The target is the specificity subunit of a restriction modification system from Lactobacillus amylovorus, possibly a single domain of it: MIKKFDEVFVDKTRLGKKIPKEEYKKKGKYIIIDQGKDKIAGFTDNEDGIFTDVPTIIFGDHTRIIKYIDKPFFLGADGVKVLKSKINNANYKYLYYALKAAYIPNTGYNRHFKWLKKVSINYPSFEKTKTNC

The starting design is a 72-residue minibinder with two helices: SLLRKRRIFMQGIPDMEQVEKKADAKLNIVYAQMEENKGSKRMMKKLNEEKEAIRKSEAAMKAQIIKDALSQ

In silico complex, binder last:
């Protein structure tokens, strides 16, 4: 079924703490996910503000990079969007590849999340419909 | 069957990952050329266009794999 982006996804970025780039460590207790090419941007020993509701999909607002994250994480300093699904028991691997199969045009040095939100998602049923008693 | 659609999609993931690996290899070449040509506006424009063409082609190939999987 073809669904609008806002029928499938919700932005949960506010629930995660952003770590300034100058505070990234090469080793630490928790991972930092930013909008850069590397899946893991760095590490932190901070305990407060970790995002735990995984798996999740990360969108880089300036870079258009999409990541699938299945461990608790902190956000990078800027440009990260954290996406959860409104679909009950959603197939996050499918959603990840569905978003990556969409091409978001480069509009220069700009935010791109507004363009991602215009993408339609074909979401098939992955679970059998149970009969309600 | 709904279980068959999940299985068929999951079987397509290796093909999509191969498409991504090939695109990444091409992009690594473009990134190296960008580093060598930082001082040339003309070359940077051309290299950015090549980068976007690679990404667009990659997305289209992955979209086709998903479309084929969901059509089974």
């Amino acid at each position: 079924m073809i669904k609008k982006f806002d029928e499938v996804f919700v932005d949960k970025t506010r629930l995660g703490k952003k770590i300034p780039k100058e505070e990234y460590k090469k080793k630490g207790k928790y991972i930092i996910i930013d909008q850069g090419k590397d899946k893991i941007a760095g590490f932190t020993d901070n305990e407060d503000g970790i995002f735990t509701d995984v798996p999740t999909i990360i969108f880089g607002d300036h870079t258009r990079i999409i990541k699938y994250i299945d461990k608790p994480f902190f956000l990078g300093a800027d440009g990260v969007k954290v996406l959860k699904s409104k679909i009950n028991n959603a197939n996050y691997k499918y959603l990840y590849y569905a978003l990556k199969a969409a091409y978001i045009p480069n509009t220069g040095y700009n935010r791109h999340f507004k363009w991602l939100k215009k993408v339609s998602i074909n979401y098939p049923s992955f679970e059998k419909t149970k009969t309600n008693c | 069957s709904l279980l068959r659609k999940r299985r068929i999609f999951m079987q397509g993931i290796p093909d999509m990952e191969q498409v991504e690996k090939k695109a990444d290899a091409k992009l690594n070449i473009v990134y190296a050329q960008m580093e060598e040509n930082k001082g040339s506006k003309r070359m940077m424009k051309k290299l950015n266009e090549e980068k976007e063409a690679i990404r667009k082609s990659e997305a289209a190939m992955k979209a086709q794999i998903i479309k084929d999987a969901l059509s089974q």

The site centers on a helical stretch of the target that carries K93, Y94, Y97, K100 and A101. Around it lie the loop residues Y103, N106, P124 and F126 and the strand residue R64. All structures and binding effects described here are computed, and none has been measured. Each mutation is made in the binder, and each mutant is compared with the reference, the best design up to that point.

## Mutant 1: K62L

K62L, in helix 2, gives a poorer predicted binder than the starting design. The lysine hydrogen bonds to the backbone of target K100 and rests against A101. Leucine cannot make that bond with its side chain, and here it only grazes K100. The binder also adopts a different pose, so the loss cannot be assigned to the missing bond alone.

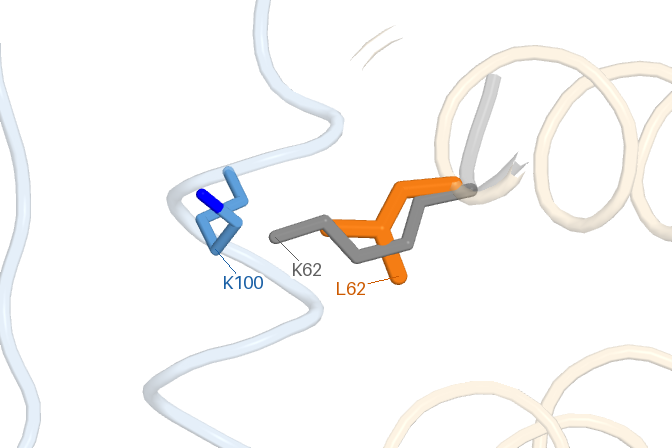
K62L beside target K100, with the old binder laid onto the new pose, the old side chain in gray, the new one in orange and the target residue in blue. Throughout, dashed lines are the polar contacts of just the one model drawn; only those that persist from model to model count as bonds in the text.

## Mutant 2: K56L

With K56L, also in helix 2, the design becomes a much poorer predicted binder. The lysine lies against target Y103, while the mutant cannot be placed on the target with confidence, so its contacts are unknown. A long, flexible chain with a charged tip may suit this tyrosine better than a branched hydrocarbon does.

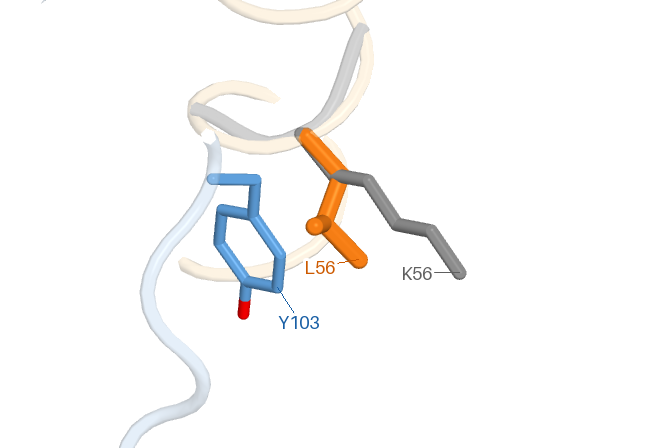
K56L near target Y103, with the mutant laid onto the earlier design's pose.

## Mutant 3: E52S

The E52S mutant is a poorer predicted binder. From helix 2, the glutamate forms a salt bridge with target R64 and hydrogen bonds to Y103 and N106. Serine, short and uncharged, keeps only a faint contact with Y103. Further along the helix, binder A59 loses target A101 and binder I66 loses target Y97, which suggests that the glutamate helps seat the whole helix.

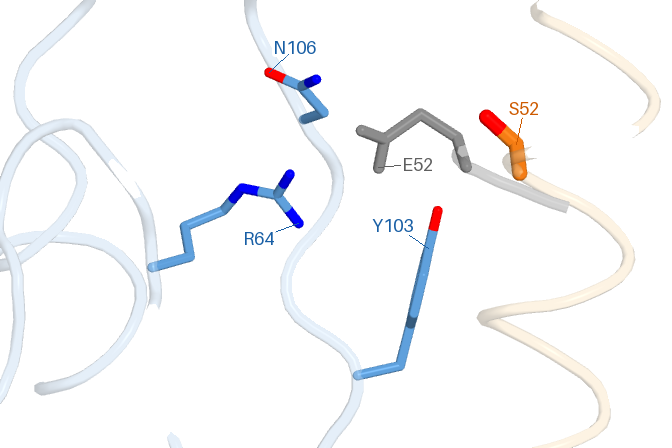
E52S with target R64, Y103 and N106.

## Mutant 4: G12A

G12A, in helix 1, yields a better predicted binder and becomes the reference. Neither residue makes a consistent contact with the target, so the interface does not explain the gain. Alanine favors a helix far more than glycine does, and it may steady the segment that presents binder F9 and I13.

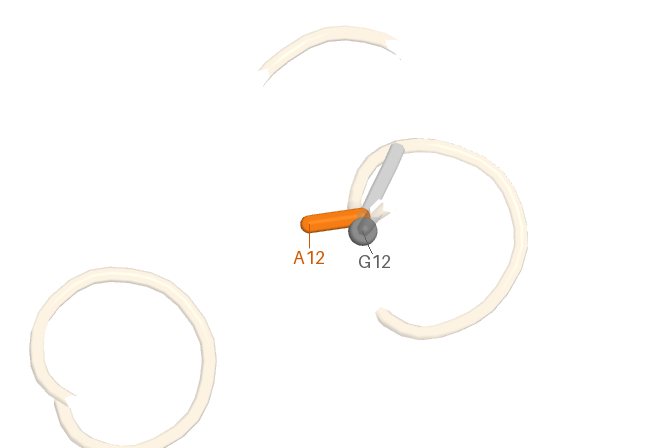
G12A, with no target residue close enough to be drawn.

## Mutant 5: R55F

A much poorer predicted binder results from R55F in helix 2. Arginine and phenylalanine both lie against target Y103, but the mutant loses the hydrogen bond from binder K62 to the backbone of target K100. These contacts hardly account for so large a drop. The charge or flexibility of arginine may supply something that a rigid, nonpolar ring cannot.

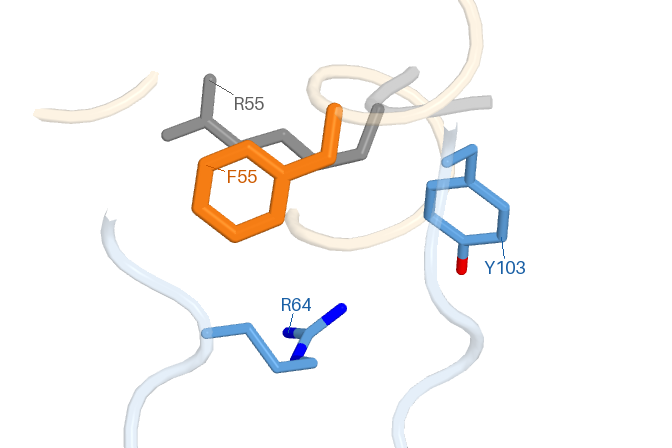
R55F with target R64 and Y103.

## Mutant 6: F9I

F9I, in helix 1, leaves predicted binding about the same, and the reference stands. The phenylalanine touches target K93, Y94 and Y97, whereas isoleucine touches Y94 and P124. Binder I13 picks up target K93 and Y94, and binder E20 gains a hydrogen bond to Y96. Hydrogen bonds are lost from binder E17, E52 and K62 to target Y97, N106 and the K100 backbone, respectively. The gains and losses appear to cancel.

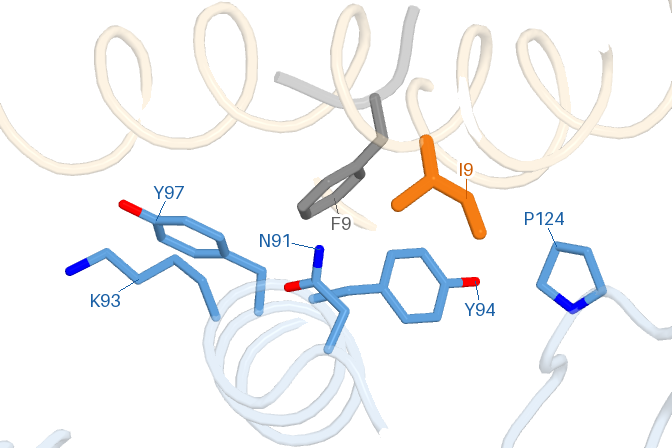
F9I with target N91, K93, Y94, Y97 and P124.

## Mutant 7: I66M

The helix 2 mutation I66M makes neither a better nor a poorer predicted binder and is not kept. Methionine retains the isoleucine's contacts with target Y94 and Y97 and also reaches A98. Either hydrophobic side chain seems to cover these tyrosines adequately.

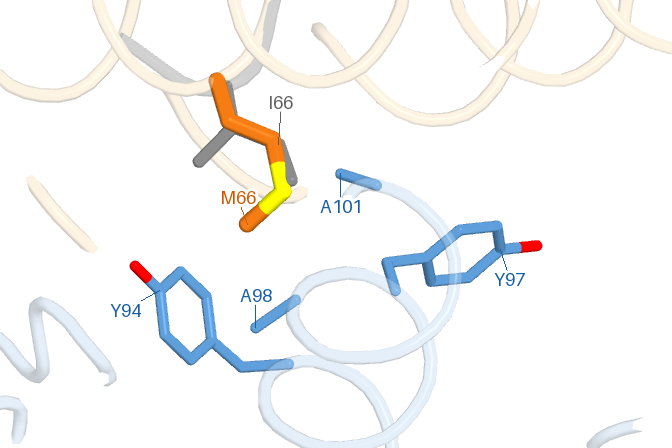
I66M with target Y94, Y97, A98 and A101.

## Mutant 8: K62L

Made in the reference that carries G12A, K62L gives a better predicted binder and is carried forward. Leucine gives up the hydrogen bond to the target K100 backbone but now nestles against Y97, K100 and A101, whose ring and aliphatic carbons suit a nonpolar partner. Target Y97 loses its contacts with binder F9, I13 and E17, while binder E20 gains hydrogen bonds to Y96 and Y97 and leans against Y96.

This mutant differs from mutant 1 only by G12A. Leucine evidently helps when the pose lets it settle into this patch, and a steadier helix 1 may favor that pose.

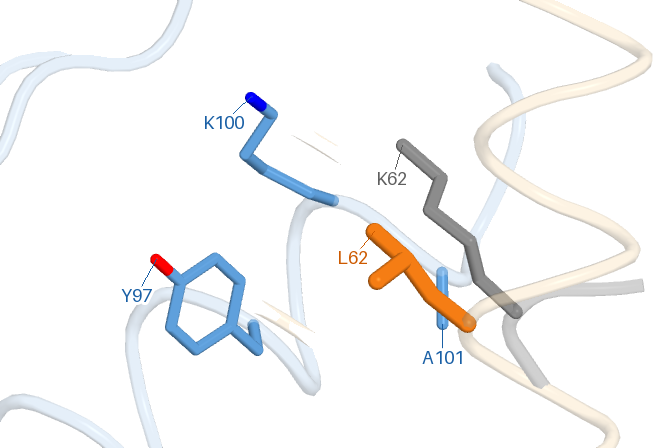
K62L with target Y97, K100 and A101.

## Mutant 9: P14A

P14A produces a better predicted binder, and the reference now carries G12A, P14A and K62L. Position 14, in helix 1, has no lasting target contact with either residue. Binder F9 gains a contact with target P124, while binder E52 no longer rests against N106. Proline lacks the amide hydrogen needed for helical hydrogen bonding, so the likeliest explanation is a more regular helix.

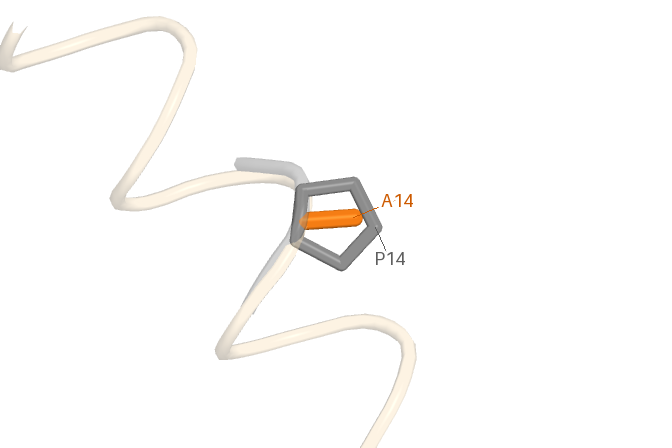
P14A, with no target residue close enough to be drawn.

## Mutant 10: R6Y

Predicted binding is essentially unchanged by R6Y, near the start of helix 1, and the mutation is dropped. Tyrosine lies against target F126 just as arginine does. Binder K5 loses F126, and binder F9 gains target N91. Pairing an aromatic ring with F126 offers no evident advantage.

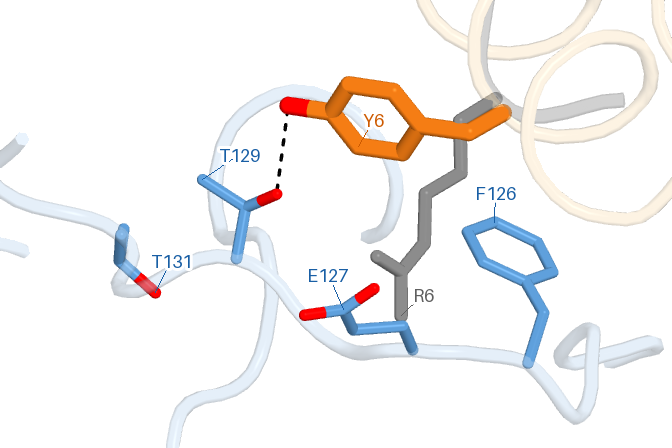
R6Y with target F126, E127, T129 and T131.

## Mutant 11: Y31H

Y31H, in helix 1, is a comparable predicted binder and does not replace the reference. Both rings touch K37 in a target loop. The smaller, more polar histidine appears sufficient for this outlying contact.

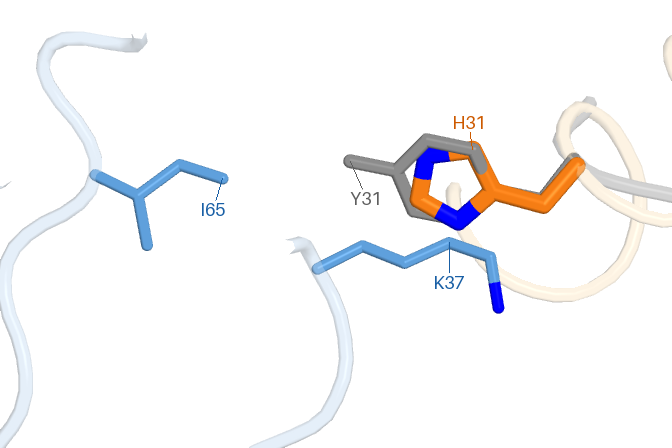
Y31H with target K37 and I65.

## Mutant 12: M61K

M61K has no clear effect on predicted binding, so methionine stays. This helix 2 position does not engage the target consistently before or after the mutation. Both residues are comfortable in a helix, which may be why the added charge is tolerated.

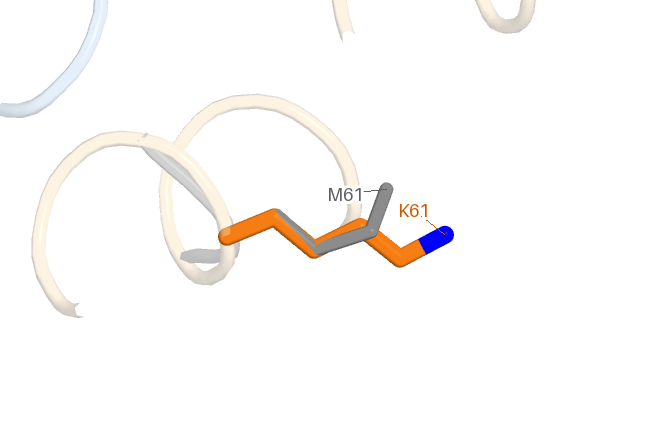
M61K, with no target residue close enough to be drawn.

## Mutant 13: E17D

With E17D, in helix 1, the design is about as good a predicted binder as the reference, which is retained. The glutamate only brushes target Y97. The shorter aspartate rests against Y97, hydrogen bonds to it and forms a salt bridge with target K93. The weaker helix propensity of aspartate, or the cost of removing water from charged groups, may offset these new contacts.

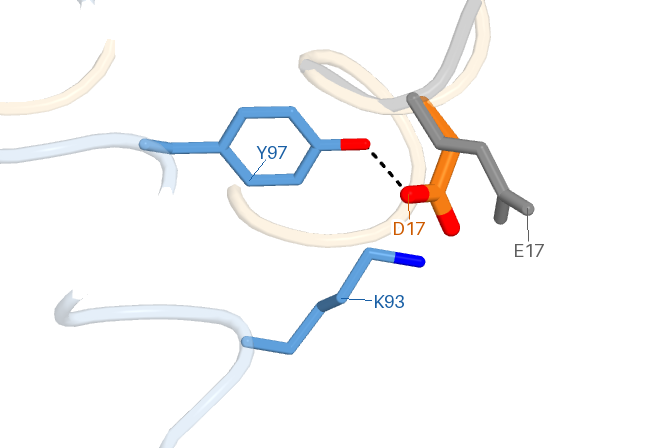
E17D with target K93 and Y97.

## Mutant 14: F9I

In the reference with all three retained mutations, F9I again gives an equivalent predicted binder and is set aside. The phenylalanine now spans target Y94, P124, F126 and E127, while isoleucine keeps only Y94 and P124. Together with mutant 6, this suggests that a hydrophobic side chain against Y94 is enough and that the ring's wider reach adds little.

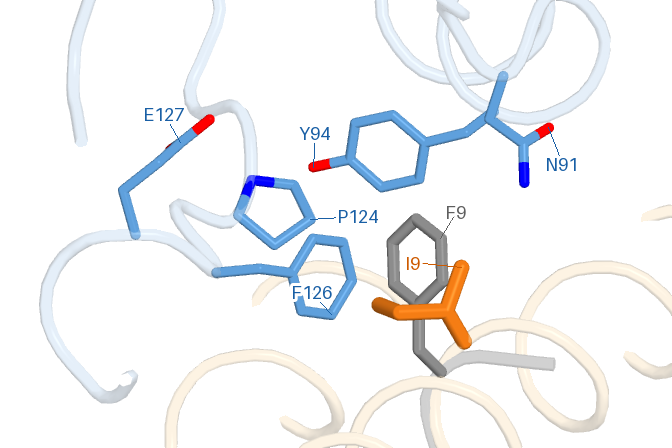
F9I with target N91, Y94, P124, F126 and E127.

## Mutant 15: R6I

R6I makes little difference to predicted binding, and arginine remains. Isoleucine preserves the contact with target F126, and binder F9 gains target N91. Binder R55 loses a hydrogen bond to the backbone of target T63 but also moves away from the like charge of R64. Since arginine, tyrosine and isoleucine fare alike, F126 seems to accept quite varied side chains.

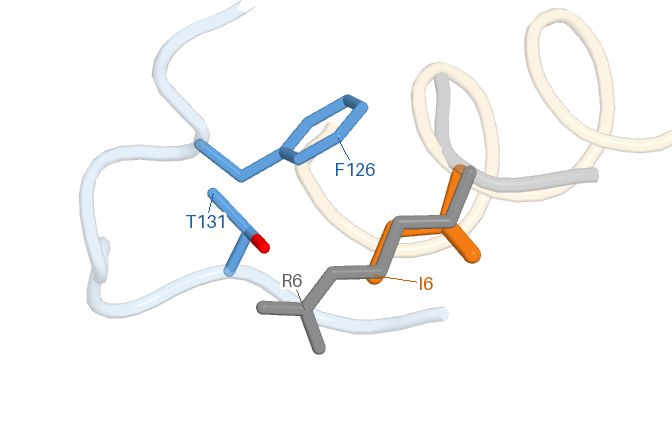
R6I with target F126 and T131.

## Mutant 16: L62I

The L62I mutant is level with the reference as a predicted binder and is not adopted. Isoleucine keeps the leucine's contacts with target Y97 and A101 but loses K100, while binder E17 comes to rest against Y97. In this background, nonpolar bulk appears to matter more than where the side chain branches.

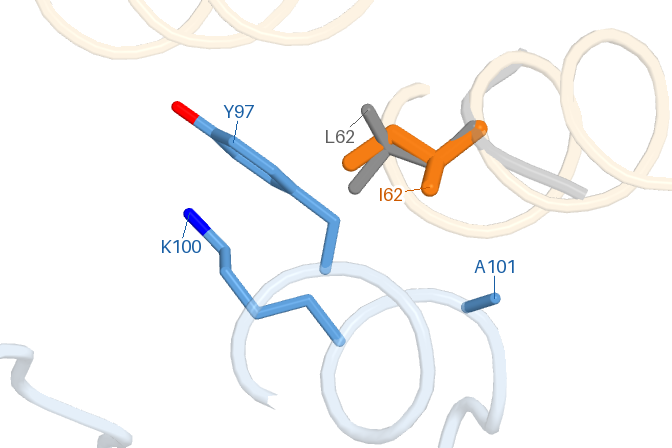
L62I with target Y97, K100 and A101.

## Final design

The best design overall is mutant 9, which combines G12A, P14A and K62L. It is a much better predicted binder than the starting design, and its interface is modelled with confidence.

Its sequence is: SLLRKRRIFMQAIADMEQVEKKADAKLNIVYAQMEENKGSKRMMKKLNEEKEAIRKSEAAMLAQIIKDALSQ

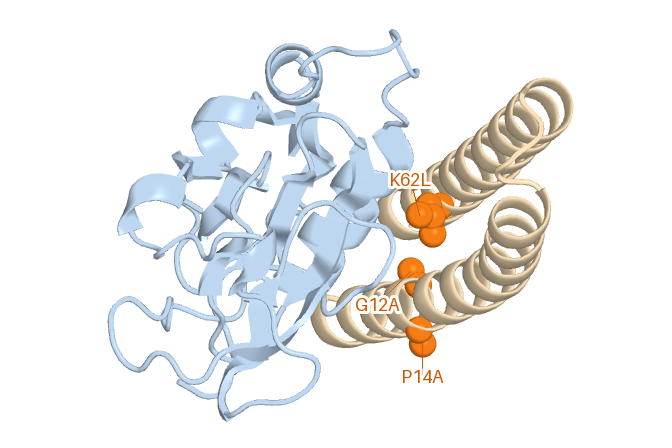
The whole final complex, with the target in pale blue, the binder in pale orange and the side chains that differ from the start as orange spheres.

## What the predictions favor

The predictions favor hydrophobic side chains over the target surface formed by Y94, Y97, A101 and P124. Binder F9, I13, M16, A59, L62, I66 and L70 cover it, with isoleucine serving equally at 9 and 62 and methionine at 66. Leucine improves on lysine at 62 only with G12A present. Alongside this patch, binder E20 and E58 form salt bridges with target K100, although neither position is tested by mutation.

Around target R64 and Y103, the predictions favor long, charged side chains. Binder E52 pairs with R64 and hydrogen bonds to Y103, R55 and K56 lie against that tyrosine, and R55 also hydrogen bonds to the backbone of target T63 and R64. Serine at 52, phenylalanine at 55 and leucine at 56 are the substitutions to avoid, especially the last two.

Binder positions 6, 17, 31 and 61 tolerate the substitutions tried, and added contacts do not by themselves improve predicted binding. Behind the interface, the predictions favor alanine over glycine at 12 and over proline at 14, probably because an uninterrupted helix 1 presents its side chains to the target more reliably.